A nanobody against a lipocalin-like protein from Saprospirales

The target, a lipocalin-like domain-containing protein from Saprospirales: MIMKYQLILLALIALSSCQKANDKNPMLYGKWQGTEWLIMDKPSDIDASQVHFEFKEEGAYSASFGSQNQSGIWRTDKDKLYTTETGKQEIMVKLLKVDAAVLEFEMNRGGQKEILKLAKQ

The starting nanobody: QVQLVESGGGLVQPGGSLRLSCAASGSELPIDIMGWYRQAPGEQRESVASMANDGTTNYADSVKGRFTISRDNAKNTVALQMNSLKPEDTAVYYCHAEIIFKLLRLNYWGQGTQVTVSS

Backbone model:
Amino acid sequence: MIMKYQLILLALIALSSCQKANDKNPMLYGKWQGTEWLIMDKPSDIDASQVHFEFKEEGAYSASFGSQNQSGIWRTDKDKLYTTETGKQEIMVKLLKVDAAVLEFEMNRGGQKEILKLAKQ
Amino acid sequence: QVQLVESGGGLVQPGGSLRLSCAASGSELPIDIMGWYRQAPGEQRESVASMANDGTTNYADSVKGRFTISRDNAKNTVALQMNSLKPEDTAVYYCHAEIIFKLLRLNYWGQGTQVTVSS
Repeated sequence: MIMKYQLILLALIALSSCQKANDKNPMLYGKWQGTEWLIMDKPSDIDASQVHFEFKEEGAYSASFGSQNQSGIWRTDKDKLYTTETGKQEIMVKLLKVDAAVLEFEMNRGGQKEILKLAKQ
Repeated sequence: QVQLVESGGGLVQPGGSLRLSCAASGSELPIDIMGWYRQAPGEQRESVASMANDGTTNYADSVKGRFTISRDNAKNTVALQMNSLKPEDTAVYYCHAEIIFKLLRLNYWGQGTQVTVSS
């Protein structure tokens, strides 16, 4: 009798854990360094190598551009990456590509399409 | 690298006026927000006025109606017209520029220009 209820409880906990795991794309885990920054599909003079991102399994992220740093929390939903910088509102960007080696964000800035390309570190 | 150069500070009597100007150079990207902060001795730096590239403005309550911010997006310049100046406006005024990407926020500061309001 007791084992029956314990098995049911473990199954419910496992189902809840699986649902929460679906909000983080594991391919993003780890450290990324910028390689190219496109503006309106053309190379820019921005030194993308100054860009670093780290996405942690527990849902924290950090980002930098040169000496400027920021951090917060992240989640994904299919091809959308959501970040909430500490003290700021949540924002969304489109993931154009994410695999074991390459990450590409599509951003829109005042009607101007920008793409940031990064490599796994 | 974005560089900001302020001008227009100085000494003025209470009730007087000054106009601060700031020019940004070295930006390959449009600057989303330009504005002014100030810091009096022993105080924290505080926002005075800002203007987004769409013309949206914000003012500190203590300067509303006395200060007017203006911006020339093509020249990457911002100005602050300061009227009806009070001794409490005495501070170092810093030009500020912000470039906002959805995932990144970049802040740039000028070296500051002194404004002194004294009788």

The site lay mostly on the target's strands, where hydrophobic residues such as Trp37, Phe53, Phe65 and Phe105 were accompanied by polar Gln70 and Arg109. The nanobody reached it through its CDR1 and CDR3 loops. Numbering is sequential along each chain, not an antibody scheme. Nothing here was made or measured; all structures and binding effects were computed.

Trial 1, Leu103Tyr in CDR3, was predicted to diminish binding. Leucine had nestled among the target's Phe53, Thr83, Ile91, Val93 and Phe105. The variant could not be placed reliably, but a bulky ring with a hydroxyl may suit this greasy pocket poorly.

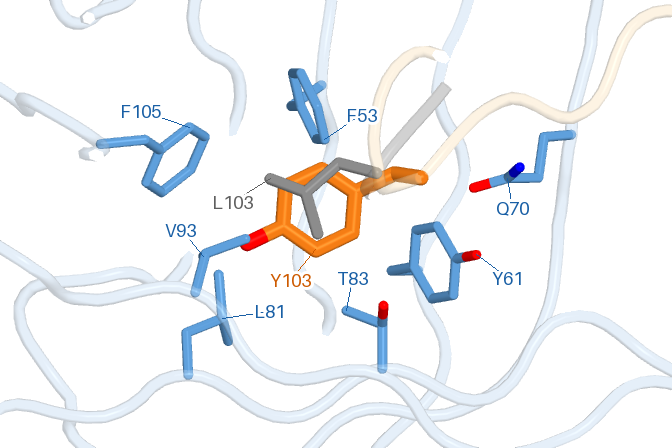
Leu103Tyr near the target's Phe53, Val93 and Phe105, with the old side chain gray, the new one orange and target residues blue. Each close-up shows one of several predicted models, with close polar atoms joined by dashes; only those that persist from model to model count as bonds in the text.

In trial 2, Leu106Ala in CDR3 came out behind in the prediction. Leucine had rested against the target's Phe65 and Gln68. The new pose was uncertain, though a methyl group probably could not cover that surface.

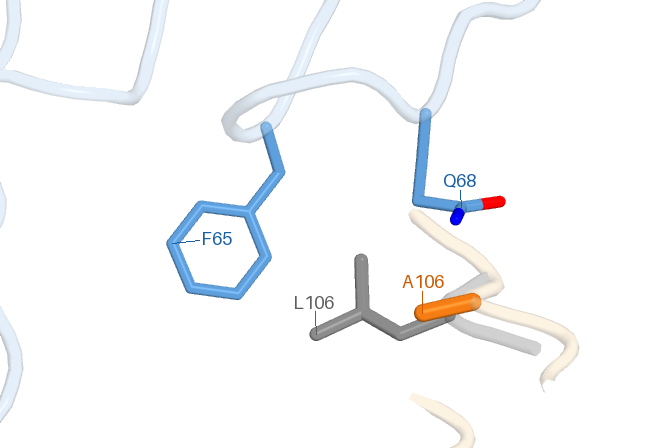
Leu106Ala beside the target's Phe65 and Gln68.

With Leu103Gly in trial 3, predicted affinity decreased. No dependable pose emerged, but removing the side chain presumably left the pocket around the target's Phe53 empty.

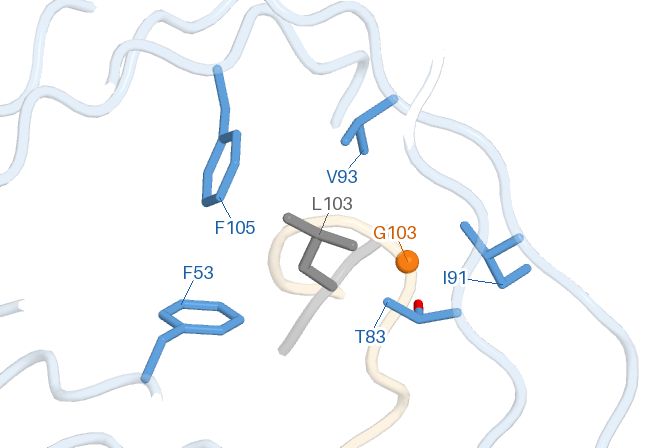
Leu103Gly near the target's Phe53, Ile91 and Phe105.

Trial 4, Pro30Met in CDR1, was predicted to boost binding. Methionine kept proline's backbone hydrogen bond to the target's Arg109 and also lay against that residue, plausibly because a flexible, nonpolar chain can follow arginine's long stem. This became the running best.

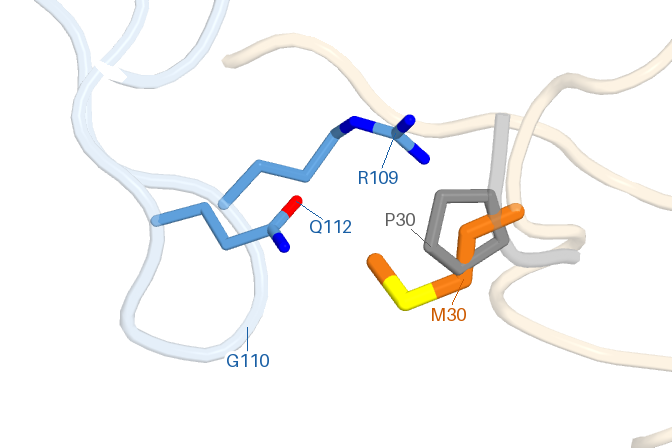
Pro30Met with the target's Arg109, Gly110 and Gln112.

Trial 5 combined Leu103Phe, Leu104Gln and Leu106Ile in CDR3, and the modelled interaction got much weaker. The binder's Leu104 had touched the target's Trp37, Val51 and Phe53, an unpromising setting for a polar amide. With every leucine changed and no trustworthy pose, no single edit could be blamed.

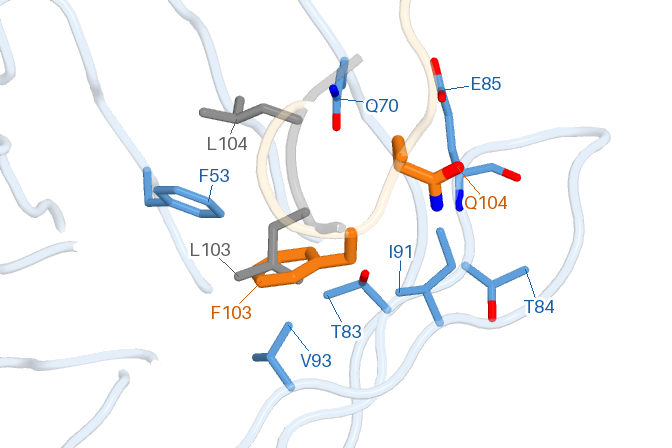
Leu103Phe and Leu104Gln near the target's Phe53, Gln70 and Ile91.

Met30Trp, Phe101Gln and Leu106Trp, in trial 6, were expected to hurt greatly. In CDR3, Phe101 had leaned on the target's Trp37, Arg109 and Glu114. Losing that nonpolar contact or accommodating the tryptophans could have been costly, but the pose was too uncertain to tell.

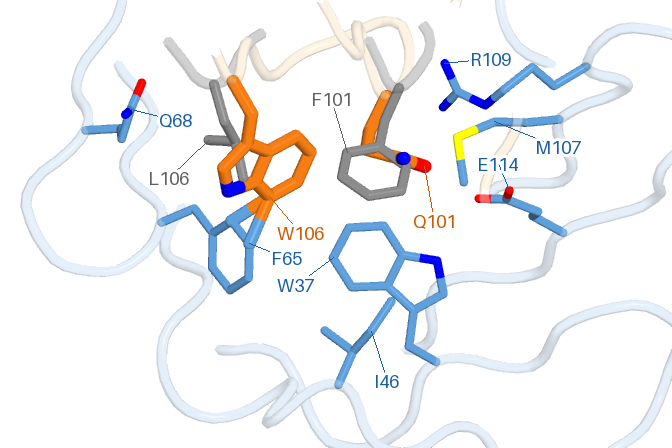
Phe101Gln and Leu106Trp near the target's Trp37, Phe65 and Arg109.

Trial 7, Arg105Tyr in CDR3, lowered predicted affinity. Arginine had made a backbone hydrogen bond to the target's Gln70 and sat near the like-charged Lys88. Removing that repulsion might have seemed helpful, so the old contacts did not explain the result, and the new ones were unresolved.

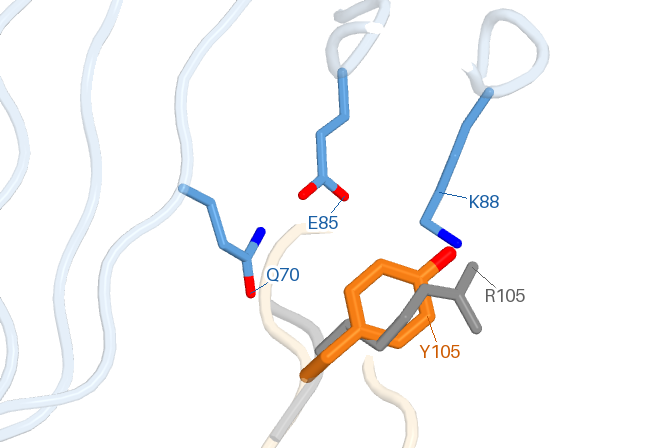
Arg105Tyr with the target's Gln70, Glu85 and Lys88.

Trial 8 brought together Leu29Met and Asp32Gly in CDR1 with Leu103Ile, and came out behind in the prediction. Met29 kept the target's Ile46 and added Phe65, while Ile103 preserved leucine's contacts. Gly32 gave up the salt bridge to the target's Arg109, a likely cost that was not isolated.

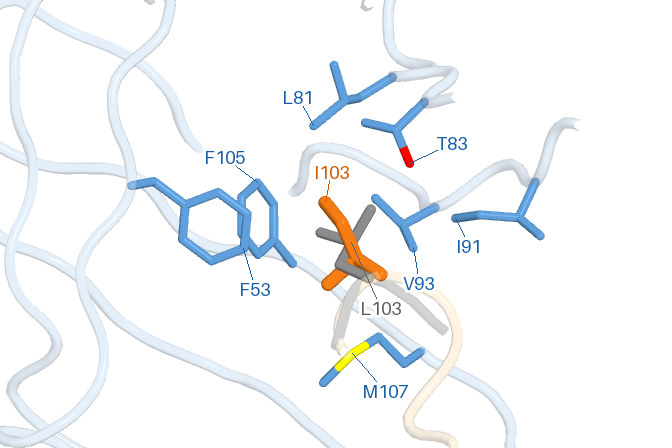
Leu103Ile among the target's Phe53, Leu81, Val93 and Phe105.

In trial 9, Ile100Gln, Phe101Val and Lys102Phe in CDR3 made the modelled interaction much stronger. Gln100 formed a backbone hydrogen bond to the target's Arg109, which isoleucine had only grazed, and Val101 retained Trp37 and Arg109 but not Glu114. Where lysine had touched only Val93, Phe102 settled among the target's Trp37, Phe105, Glu106, Met107, Glu114, Ile115 and Leu116.

An aromatic ring plausibly suited this largely nonpolar hollow better than a charge, although the edits were not separated. Elsewhere, the binder's Glu28 gained contacts with the target's Ser44 and Asp45, while Leu103 lost Phe105 and Leu104 lost Trp37. All three edits entered the running best.

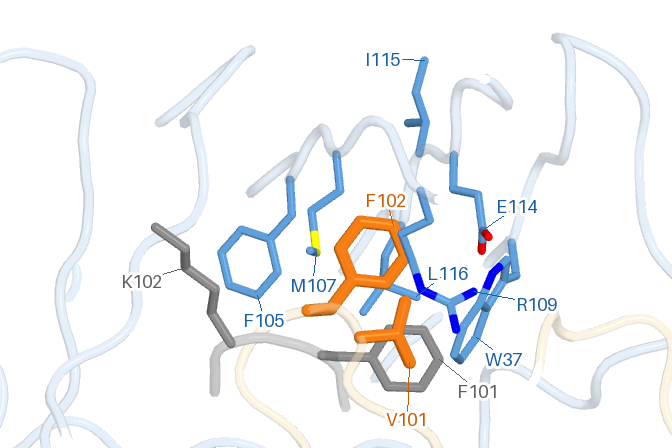
Lys102Phe and Phe101Val near the target's Trp37, Phe105 and Leu116, with the old binder laid onto the new pose.

With Ile99Thr in CDR3, trial 10, predicted affinity increased. Isoleucine had merely brushed the target's Arg109, whereas threonine hydrogen-bonded to it, suggesting that a small polar group fitted better beside the charge. The binder's Gln100 traded its bond to Arg109 for contact with Ile91. The edit was carried forward.

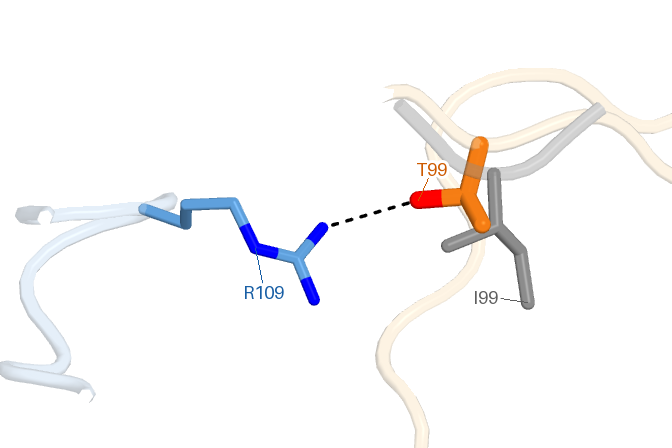
Ile99Thr beside the target's Arg109.

Trial 11, Tyr108Phe in CDR3, left predicted binding about the same, and the running best stood. Tyrosine had skimmed the target's Phe65 and Gln68, and phenylalanine skimmed only Gln68, so the hydroxyl probably contributed little.

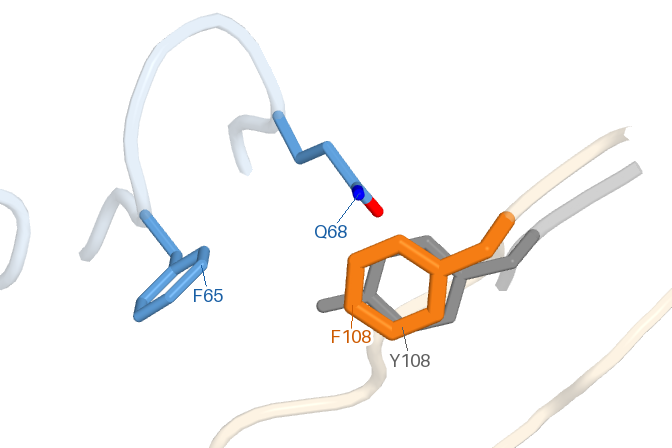
Tyr108Phe with the target's Phe65 and Gln68.

Leu106Phe, trial 12, was predicted to diminish binding sharply. The ring kept the target's Phe65 but exchanged Gln68 for Trp37. Since alanine had also fared poorly here, the position seemed to need leucine's size and shape, rather than just a hydrophobic group.

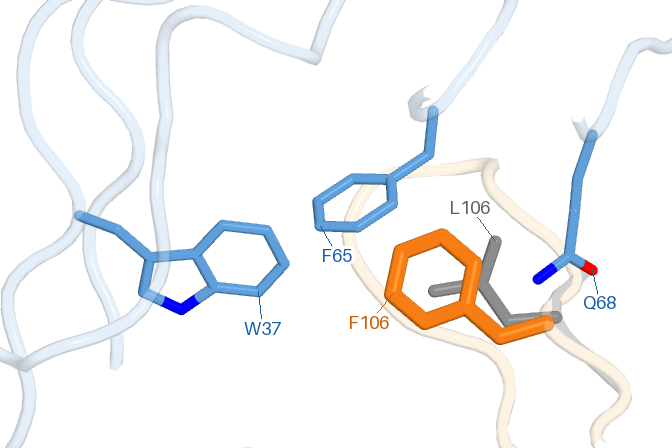
Leu106Phe with the target's Trp37, Phe65 and Gln68.

In trial 13, Phe102Trp came out far behind in the prediction. Tryptophan kept phenylalanine's partners and added the target's Val93, but the binder's Leu103 lost Phe105, and Leu104 shifted from Val51 toward Ala63 and Ser64. The larger ring may have displaced its neighbors.

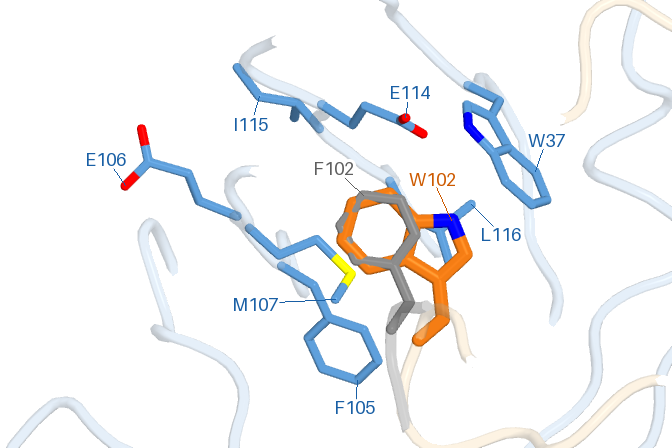
Phe102Trp among the target's Trp37, Phe105, Met107 and Leu116.

Trial 14 joined Met30Ile, Gln100Glu and Phe102Ala, and predicted affinity decreased steeply. Ile30 lost the target's Arg109 and Gly110, keeping Gln112, while Glu100 swapped Ile91 for a backbone bond to Arg109. Ala102 reached only Leu116. The vacated hollow was a plausible cause, but the binder's Glu28 also lost its hold on the target's Ser44 and Asp45.

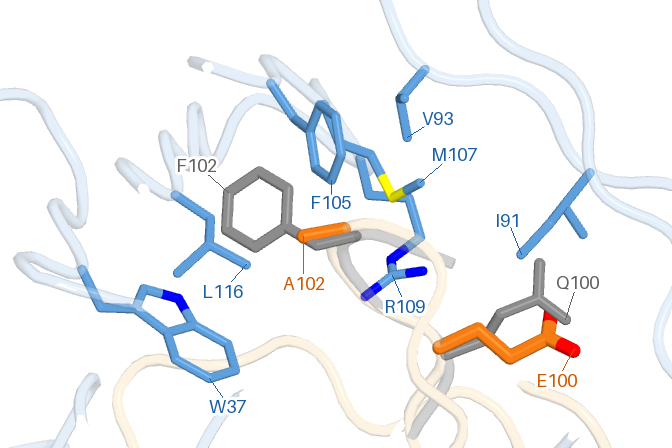
Phe102Ala and Gln100Glu near the target's Trp37, Ile91 and Arg109.

Ser27Phe in CDR1, trial 15, was expected to hurt badly. Serine had lightly touched the target's Asp45 and Ile46; phenylalanine found no lasting partner. Hydrogen bonds from the binder's Glu28 backbone to Asp45 and from Thr99 to Arg109 disappeared, suggesting that the ring disturbed how the loops sat.

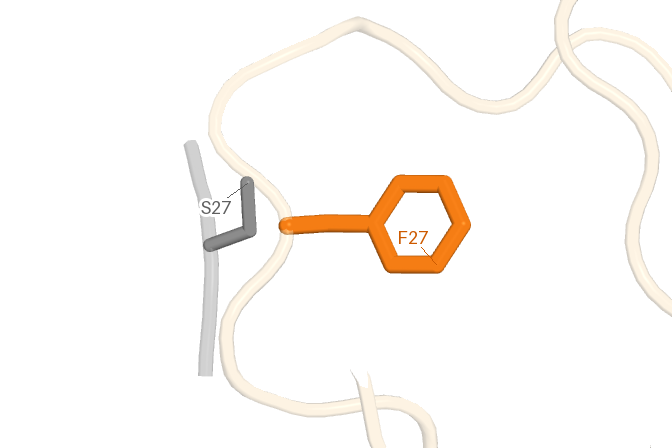
Ser27Phe, with the old binder laid onto the new pose and no target residue close enough to draw.

With Leu104Val, Leu106Phe and Tyr108Trp in trial 16, the modelled interaction got far weaker. The shorter Val104 kept the target's Phe53 but lost Val51, Phe106 again exchanged Gln68 for Trp37, and Trp108 made no stable contact. Leu106Phe had been very costly alone, so the other edits' effects remained unclear.

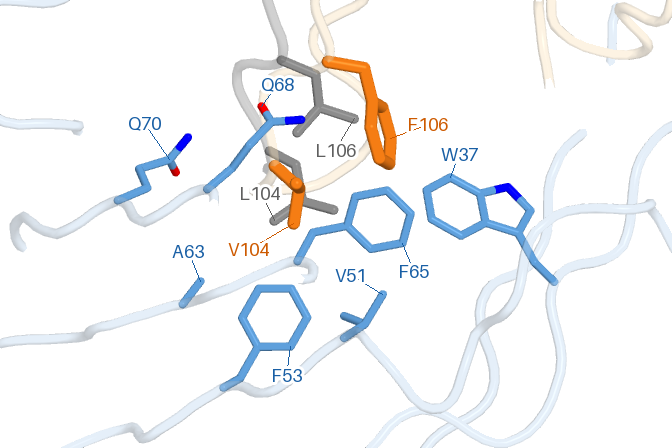
Leu104Val and Leu106Phe near the target's Val51, Phe53 and Phe65.

Trial 17, Met30Ile with Leu103Gly and Arg105Val, was predicted to diminish binding greatly. Ile30 lost the target's Gly110, and Gly103 made only backbone bonds, to Tyr61 and Gln70. In the running best, Arg105 had by now formed a salt bridge with the target's Glu85 and a hydrogen bond to the Gln89 backbone; valine could make neither. Both the emptied pocket and these polar losses may have mattered.

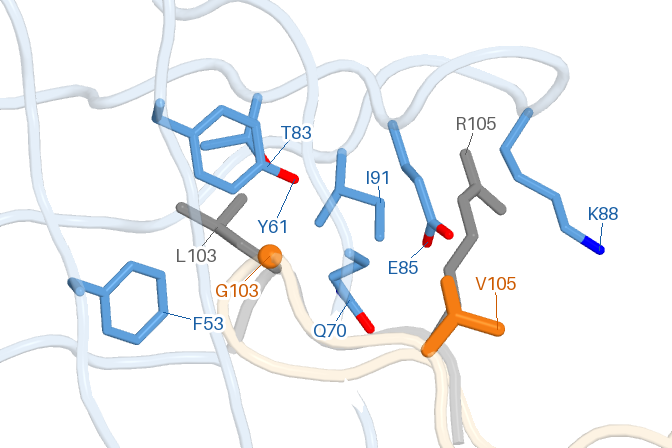
Leu103Gly and Arg105Val near the target's Phe53, Gln70 and Glu85.

The best design overall came from trial 10 and carried Pro30Met, Ile99Thr, Ile100Gln, Phe101Val and Lys102Phe. It came out far ahead of the start in the prediction, with a confidently modelled interface.

Its sequence: QVQLVESGGGLVQPGGSLRLSCAASGSELMIDIMGWYRQAPGEQRESVASMANDGTTNYADSVKGRFTISRDNAKNTVALQMNSLKPEDTAVYYCHAETQVFLLRLNYWGQGTQVTVSS

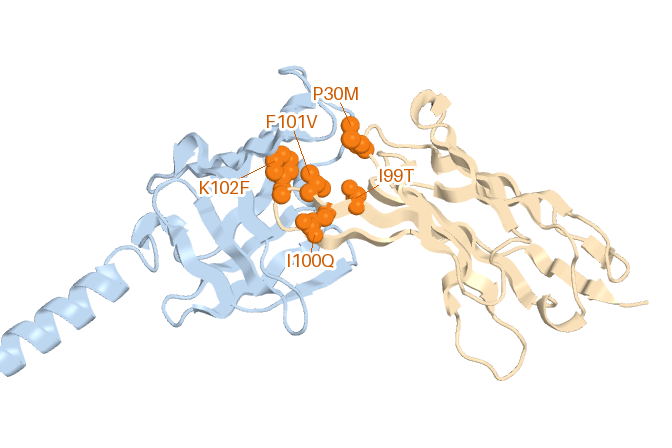
The final complex, with the target pale blue, the binder pale orange and side chains that differ from the start as orange spheres.

The predictions favored a hydrophobic CDR3 of closely matched sizes. They preferred phenylalanine at binder position 102, between the target's Trp37, Phe105 and Leu116, and leucine at 103, in the pocket by Phe53, and at 106, against Phe65. Leu104, over Val51 and Phe53, and Val101, against Trp37, completed this surface, though neither position was varied alone.

Around that core, the favored design surrounded the target's Arg109 with flexible Met30, acidic Asp32 and hydrogen-bonding Thr99, and kept Arg105 near the target's Glu85. Position 108 tolerated losing its hydroxyl. The predictions argued against shrinking 103 or 106, and against tryptophan at 102 or aromatic rings at 27, 103, 105 and 106: on this target, fit appeared to matter more than bulk.